User: What surface does this nanobody cover on its target, a bacterial type II secretion system F family protein?

Target: MPTYEYHAIRAEGDDEKSFIGGVVVAQSRKDAKEKLRGRGLKATMLRQAKGMVGLLRWFEADIR

Starting nanobody: QVQLQESGGGTVQPGGSLKLSCSAAPEITSFSFIMGWFRQAPGQEREFVAGIRPRGGRTYYADSVKGRFTISRDNAMNAVYLQMNSVKAEDTAVYYCAAIVRPSDDDMPILVIYWGQGTQVTVSS

Backbone model:
């Protein structure tokens, strides 16, 4: 499943104080936006990022 | 805000050693933050190098650095280190410290990453 690097703002207003970034696993760019929105994040940048796959496989396997 | 500051970058000869340090704000060590090192060479995507868990100290390495690099952390000092041994020309990159957070335990597909500003490592022949 593709991995996207994102920059986002919290969907609480138009203030700039809640900038955040990271990675999201999604089947498409549209799916990535929907997942981020479900967490209250409005994506300002999305880019497929293959260099992060090893890290996310680690998280998916067993990190609690 | 999460604050990360890398240091220890510089020029090193092939086969040499270098130790990078990352100072983290105190609130990082009290959370379930995974700490990691990433690197970006000119014209390439940023890639994962090494990671270390907050508890148990379990480590993970990219295949390209296994056996040569060692990640460690000192929770009392709020610091993470990358010991780089047997360095090669392909290790030339900007190295970034990162704090990696899962916002919720039940949402595996989303991670939040806080990045340091980066420190340059140059392996010169």
């Amino acid at each position: 499943m593709p991995t996207y690097e994102y920059h986002a703002i919290r969907a609480e207003g138009d203030d700039e104080k809640s900038f955040i970034g990271g990675v999201v696993v999604a089947q498409s760019r549209k799916d990535a936006k929907e997942k981020l929105r479900g967490r209250g994040l409005k994506a300002t940048m999305l880019r497929q990022a293959k260099g992060m796959v090893g890290l996310l496989r680690w998280f998916e396997a067993d990190i609690r | 805000q999460v604050q990360l500051q890398e240091s220890g970058g510089g020029t090193v000869q092939p086969g040499g050693s270098l130790k990078l340090s990352c100072s983290a704000a105190p609130e990082i060590t009290s959370f379930s933050f995974i700490m990691g090192w990433f690197r970006q060479a000119p014209g390439q995507e940023r890639e994962f190098v090494a990671g270390i868990r907050p508890r148990g100290g379990r480590t993970y390495y990219a295949d390209s650095v296994k056996g040569r690099f060692t990640i460690s952390r000192d929770n009392a000092m709020n610091a993470v280190y990358l010991q780089m041994n047997s360095v090669k020309a392909e290790d030339t990159a900007v190295y970034y410290c990162a704090a990696i957070v899962r916002p919720s335990d039940d949402d595996m597909p989303i991670l939040v990453i806080y990045w340091g500003q980066g420190t340059q490592v140059t392996v010169s022949s």

Model: It covers a strand edge and nearby helices. Binder CDR3 pairs backbone to backbone with target Gly21, Val23 and Val25 and reaches Lys35 and Arg39. Residues from all three CDRs and the framework share the target helix carrying Leu55, Trp58 and Phe59. Numbering is sequential along each chain, not an antibody scheme. All structures and binding outcomes here are predicted from models, not measured.

User: What does the first trial, binder mutation Val112Asn, do?

Model: It comes out behind the starting design in the prediction, with no reliable pose. Val112 in CDR3 rests against target Ile20, and a short polar amide may suit that greasy neighbor poorly.

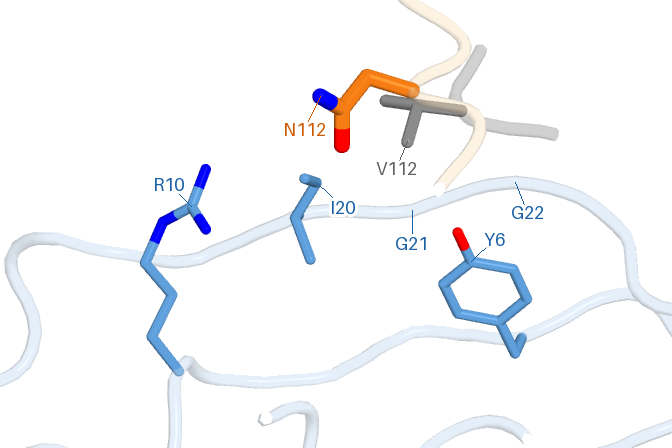
Val112Asn overlaid on the earlier pose near target Arg10 and Ile20, with the old side chain gray, the new orange and target residues blue. Only one of the repeated predictions is pictured each time, with dashes for its possible hydrogen bonds; only those that persist from model to model count as bonds in the text.

User: And Pro103Leu, also in CDR3?

Model: Predicted affinity increases, making this the incumbent, the best design so far. Pro103 has no lasting contact, whereas Leu103 forms a backbone hydrogen bond to target Arg39. Removing proline's ring may let the loop settle differently, although binder Glu45 and Phe48 lose hydrogen bonds.

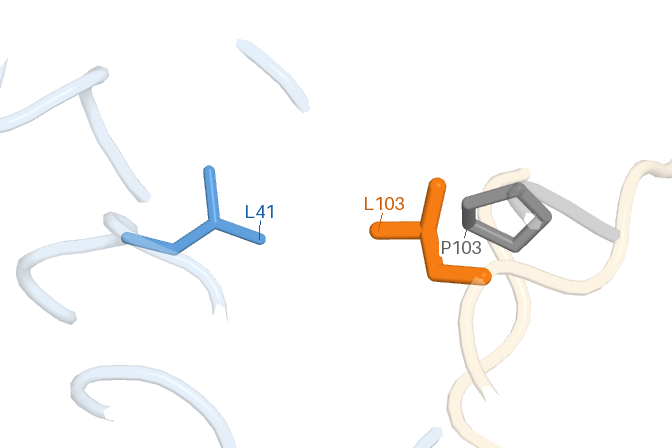
Pro103Leu beside target Leu41.

User: What about Tyr60Phe in CDR2?

Model: It scores level with the incumbent. Either ring lies against target Trp58, so the hydroxyl appears dispensable.

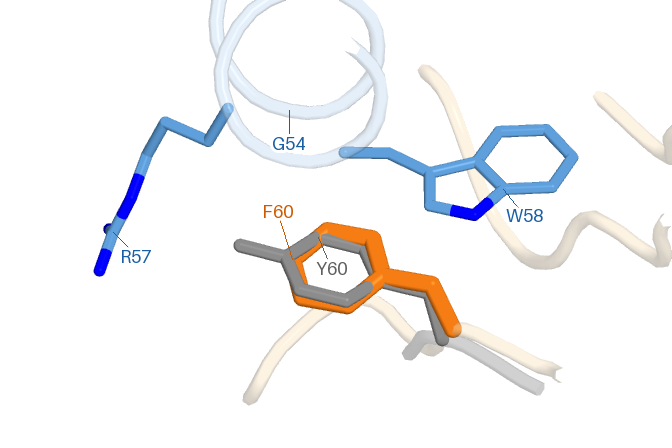
Tyr60Phe with target Gly54, Arg57 and Trp58.

User: And Tyr60Leu?

Model: Predicted binding again holds steady. Leucine also meets target Trp58, suggesting that this contact needs no aromatic ring. Tyr60 stays.

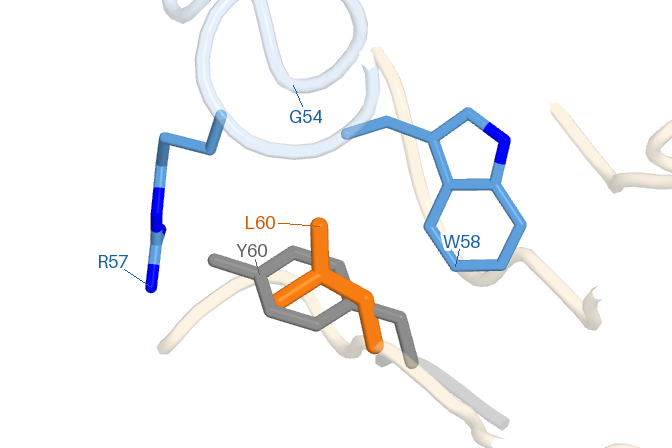
Tyr60Leu with target Gly54, Arg57 and Trp58.

User: How does Arg53Leu in CDR2 fare?

Model: It ties in the prediction, so Arg53 remains. Both side chains touch target Asp62, and the positive charge seems to add little at this stage.

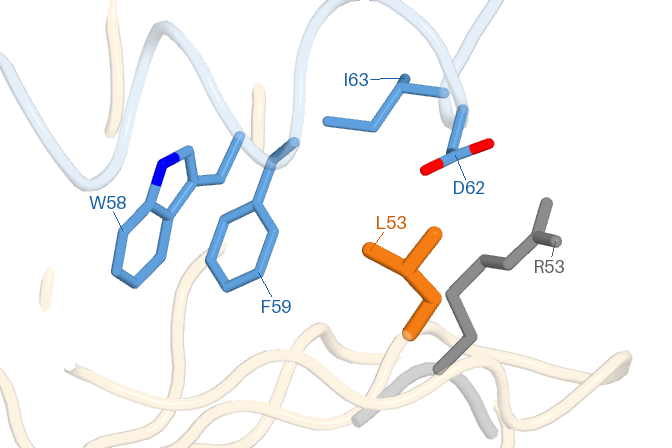
Arg53Leu near target Trp58, Phe59, Asp62 and Ile63.

User: What if Phe31Ser and Ile34Arg in CDR1 join Pro54Trp in CDR2?

Model: Predicted affinity is about the same, and none is kept. Ile34 touches target Phe59, while Arg34 adds Trp58 and a salt bridge to Asp62. Binder positions 31 and 54 make no persistent contact before or after. The contacts leave the lack of gain unexplained.

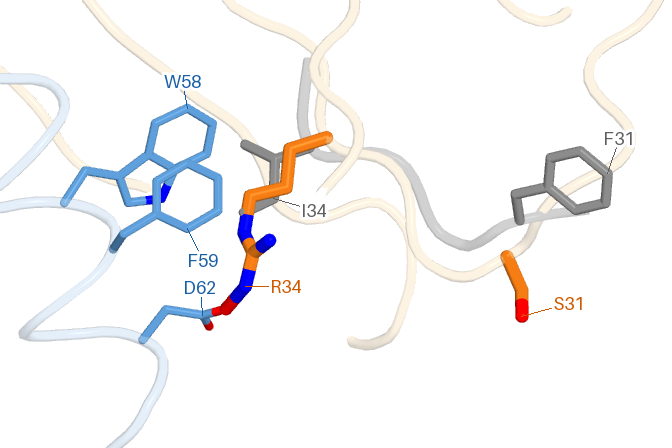
Ile34Arg and Phe31Ser with target Trp58, Phe59 and Asp62.

User: And Pro109Arg, Ile110Thr and Tyr114Val in CDR3?

Model: They score far below the incumbent, and the pose becomes uncertain. In the incumbent, Ile110 nestles against target Tyr6, Val24 and Lys35, while Pro109 grazes the target strand and Tyr114 brushes Ile20. Threonine offers less nonpolar surface and arginine brings charge near target valines, but no single mutation can be blamed.

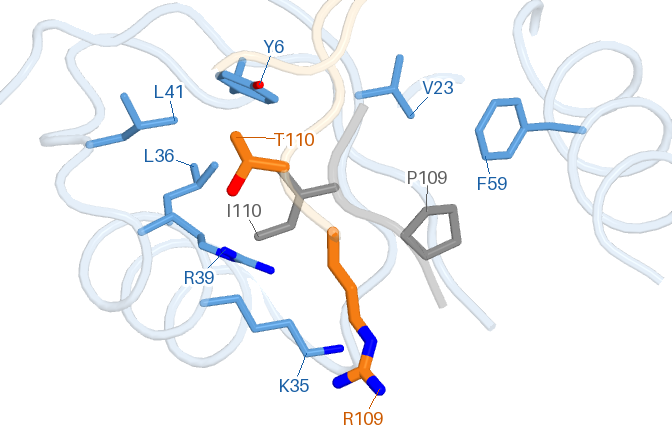
Ile110Thr and Pro109Arg overlaid on the earlier pose near target Tyr6, Val23 and Lys35.

User: What does Leu111Lys do alone?

Model: It is predicted to diminish binding sharply, leaving no dependable pose. The backbone of Leu111 in CDR3 hydrogen-bonds to target Tyr6 and Val23, and its side chain meets Leu56. A charge in this nonpolar setting probably disrupts the strand pairing.

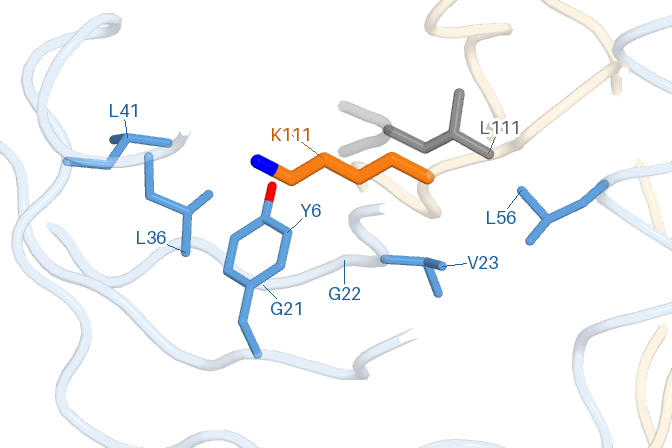
Leu111Lys overlaid on the earlier pose near target Tyr6, Val23 and Leu56.

User: How about Arg102Asn in CDR3?

Model: The prediction hardly moves, so Arg102 stays. Arginine only skims target Ile63, whereas asparagine leans on Phe59, apparently an even trade.

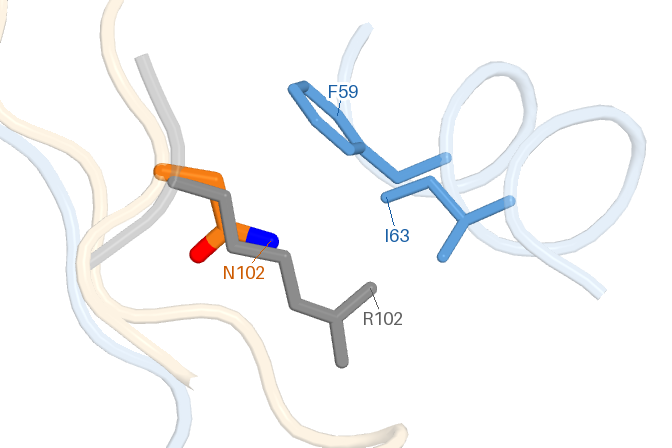
Arg102Asn with target Phe59 and Ile63.

User: And Tyr60Thr with Ile110Gln and Leu111Trp?

Model: This variant comes out far behind in the prediction, without a trustworthy pose. It alters the binder's contact with target Trp58 and two nonpolar residues along the paired strand. Glutamine may be too polar or tryptophan too bulky, but the effects cannot be separated.

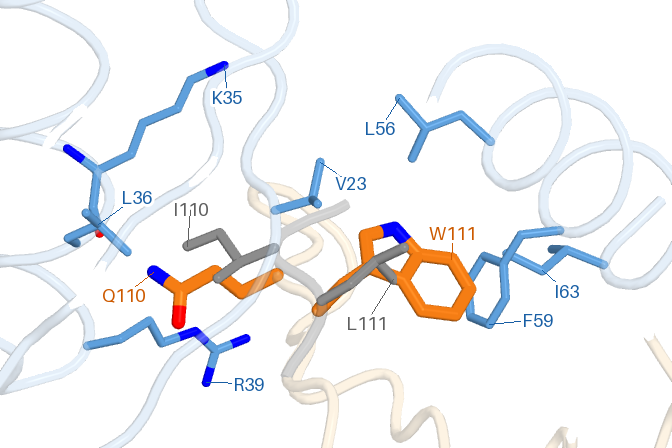
Leu111Trp and Ile110Gln overlaid on the earlier pose near target Val23, Lys35 and Leu56.

User: What happens with Leu103Tyr?

Model: Predicted affinity decreases steeply, and no convincing pose emerges. Leu103 bonds to target Arg39 through its backbone, which tyrosine could also offer, so the contacts do not explain this. The larger ring may not fit.

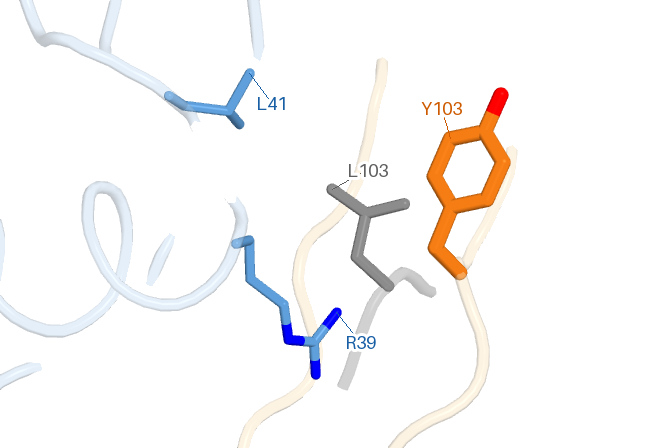
Leu103Tyr near target Arg39 and Leu41.

User: And Gly51Asn in the binder's CDR2?

Model: It scores alongside the incumbent and is not kept. Glycine makes no stable contact and asparagine just grazes target Trp58, probably too lightly to matter.

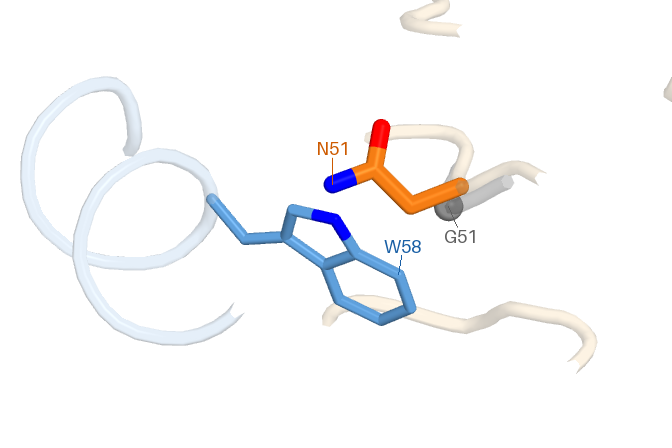
Gly51Asn beside target Trp58.

User: What about Ile34Tyr?

Model: It is predicted to boost binding greatly and becomes the incumbent. Where Ile34 meets only target Phe59, Tyr34 spans Trp58, Phe59 and Asp62, hydrogen-bonding to the aspartate. Arg34 reaches the same residues without gain, albeit with two companion mutations, so the advantage may lie in a rigid ring among aromatic neighbors.

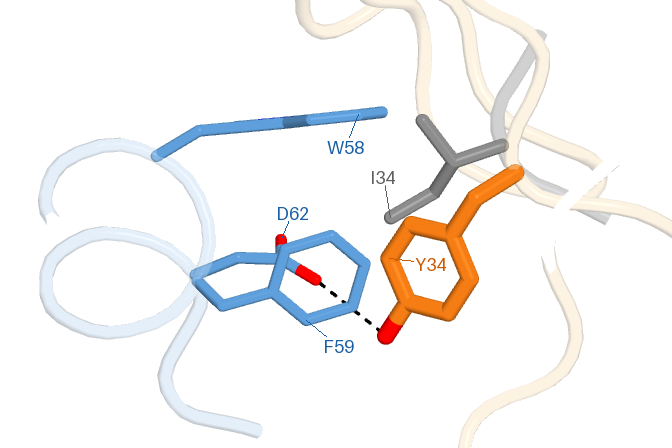
Ile34Tyr with target Trp58, Phe59 and Asp62.

User: And Met108Asp, Pro109Ile and Val112Gln in CDR3?

Model: Together they score above the incumbent and replace it. Asp108 trades methionine's contacts with target Met1 and Val25 through Gln27, and its backbone bond to Lys35, for a salt bridge to that lysine. Ile109 keeps the backbone pairing with target Val25 and adds contact with Phe59. Gln112 retains target Ile20 and hydrogen-bonds to Arg10, perhaps through a reach that Asn112 lacks. The credit belongs to the set.

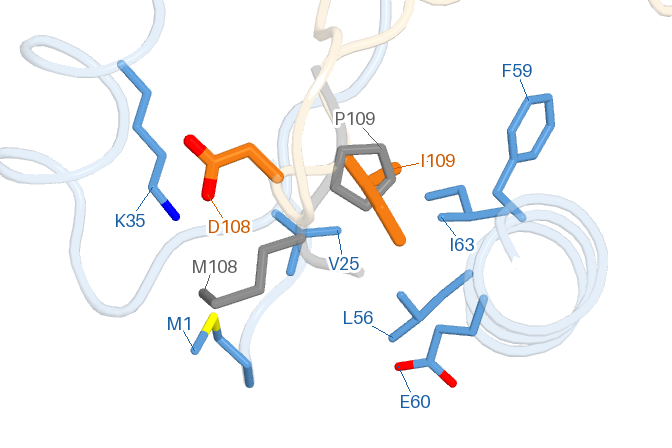
Pro109Ile and Met108Asp near target Val25, Lys35 and Phe59.

User: How do Ile100Val, Arg102Met and Ser104Asn in CDR3 compare?

Model: Predicted affinity decreases, so they are dropped. Val100 still touches target Phe59, Met102 keeps Phe59 and Ile63, and Asn104 brushes Arg39 where serine has no regular partner. Binder Ile109 loses its contact with Phe59, so looser packing there is a possible cause.

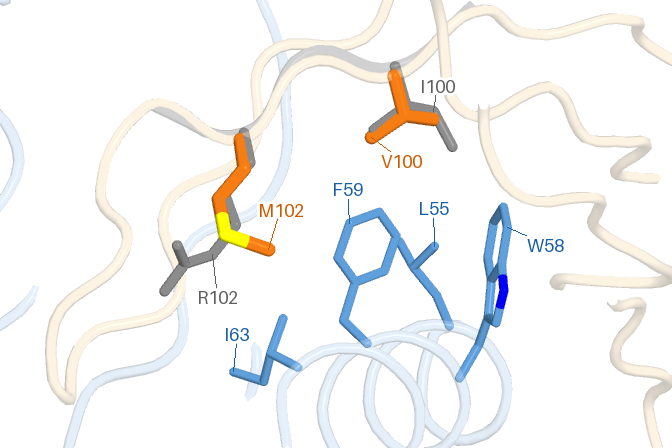
Arg102Met and Ile100Val near target Phe59 and Ile63.

User: And Ile100Asp, Asp108Gly and Leu111Phe?

Model: They come out far behind in the prediction, with no credible pose. Aspartate puts charge where Ile100 meets target Phe59, glycine removes the salt bridge to target Lys35, and phenylalanine adds bulk where Leu111 fits against target Leu55 and Phe59. Any of these could contribute.

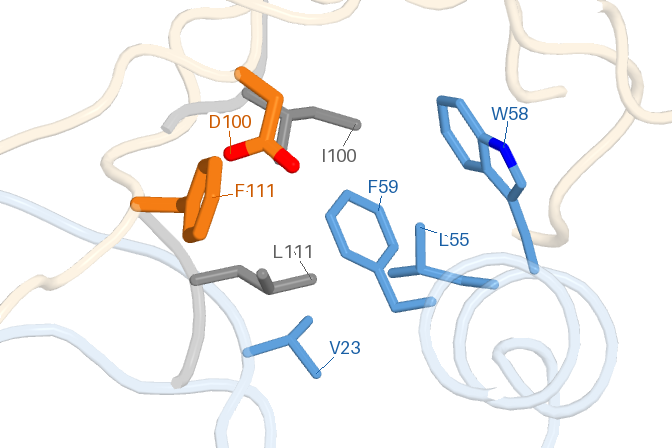
Leu111Phe and Ile100Asp overlaid on the earlier pose near target Val23, Leu55 and Phe59.

User: Which design is best overall?

Model: The one carrying Ile34Tyr, Pro103Leu, Met108Asp, Pro109Ile and Val112Gln. It scores far above the start, with a confidently predicted interface.

Final nanobody: QVQLQESGGGTVQPGGSLKLSCSAAPEITSFSFYMGWFRQAPGQEREFVAGIRPRGGRTYYADSVKGRFTISRDNAMNAVYLQMNSVKAEDTAVYYCAAIVRLSDDDDIILQIYWGQGTQVTVSS

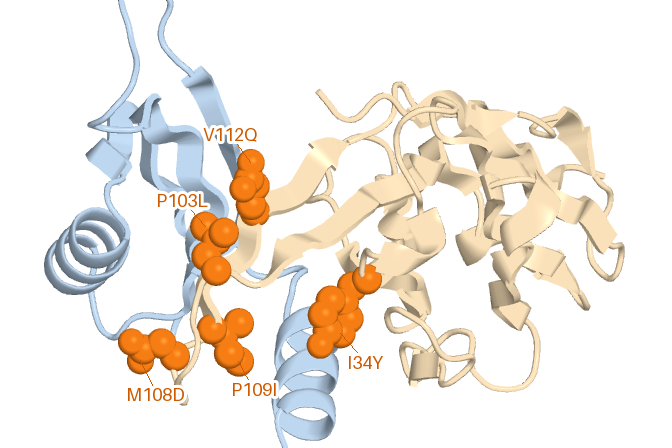
The final complex, with the target pale blue, the binder pale orange and side chains that differ from the start as orange spheres.

User: What does this target want from a binder?

Model: The predictions favor CDR3 pairing with the target strand through the backbones of binder residues 109, 111 and 113, with nonpolar Ile110 and Leu111 between them. They favor tyrosine at binder position 34, against target Trp58, Phe59 and Asp62, and leucine at 103, near target Arg39. As a group, Asp108, Ile109 and Gln112 also help, offering an acid to target Lys35, nonpolar surface to Phe59 and a long amide to Arg10. Binder positions 51, 53, 60 and 102 tolerate the single mutations tried.

The predictions argue against Lys111, Tyr103 and Asn112. More tentatively, since the evidence comes from combinations, they disfavor aromatic bulk at 111, polar residues at 110, arginine at 109, and shrinking or charging Ile100.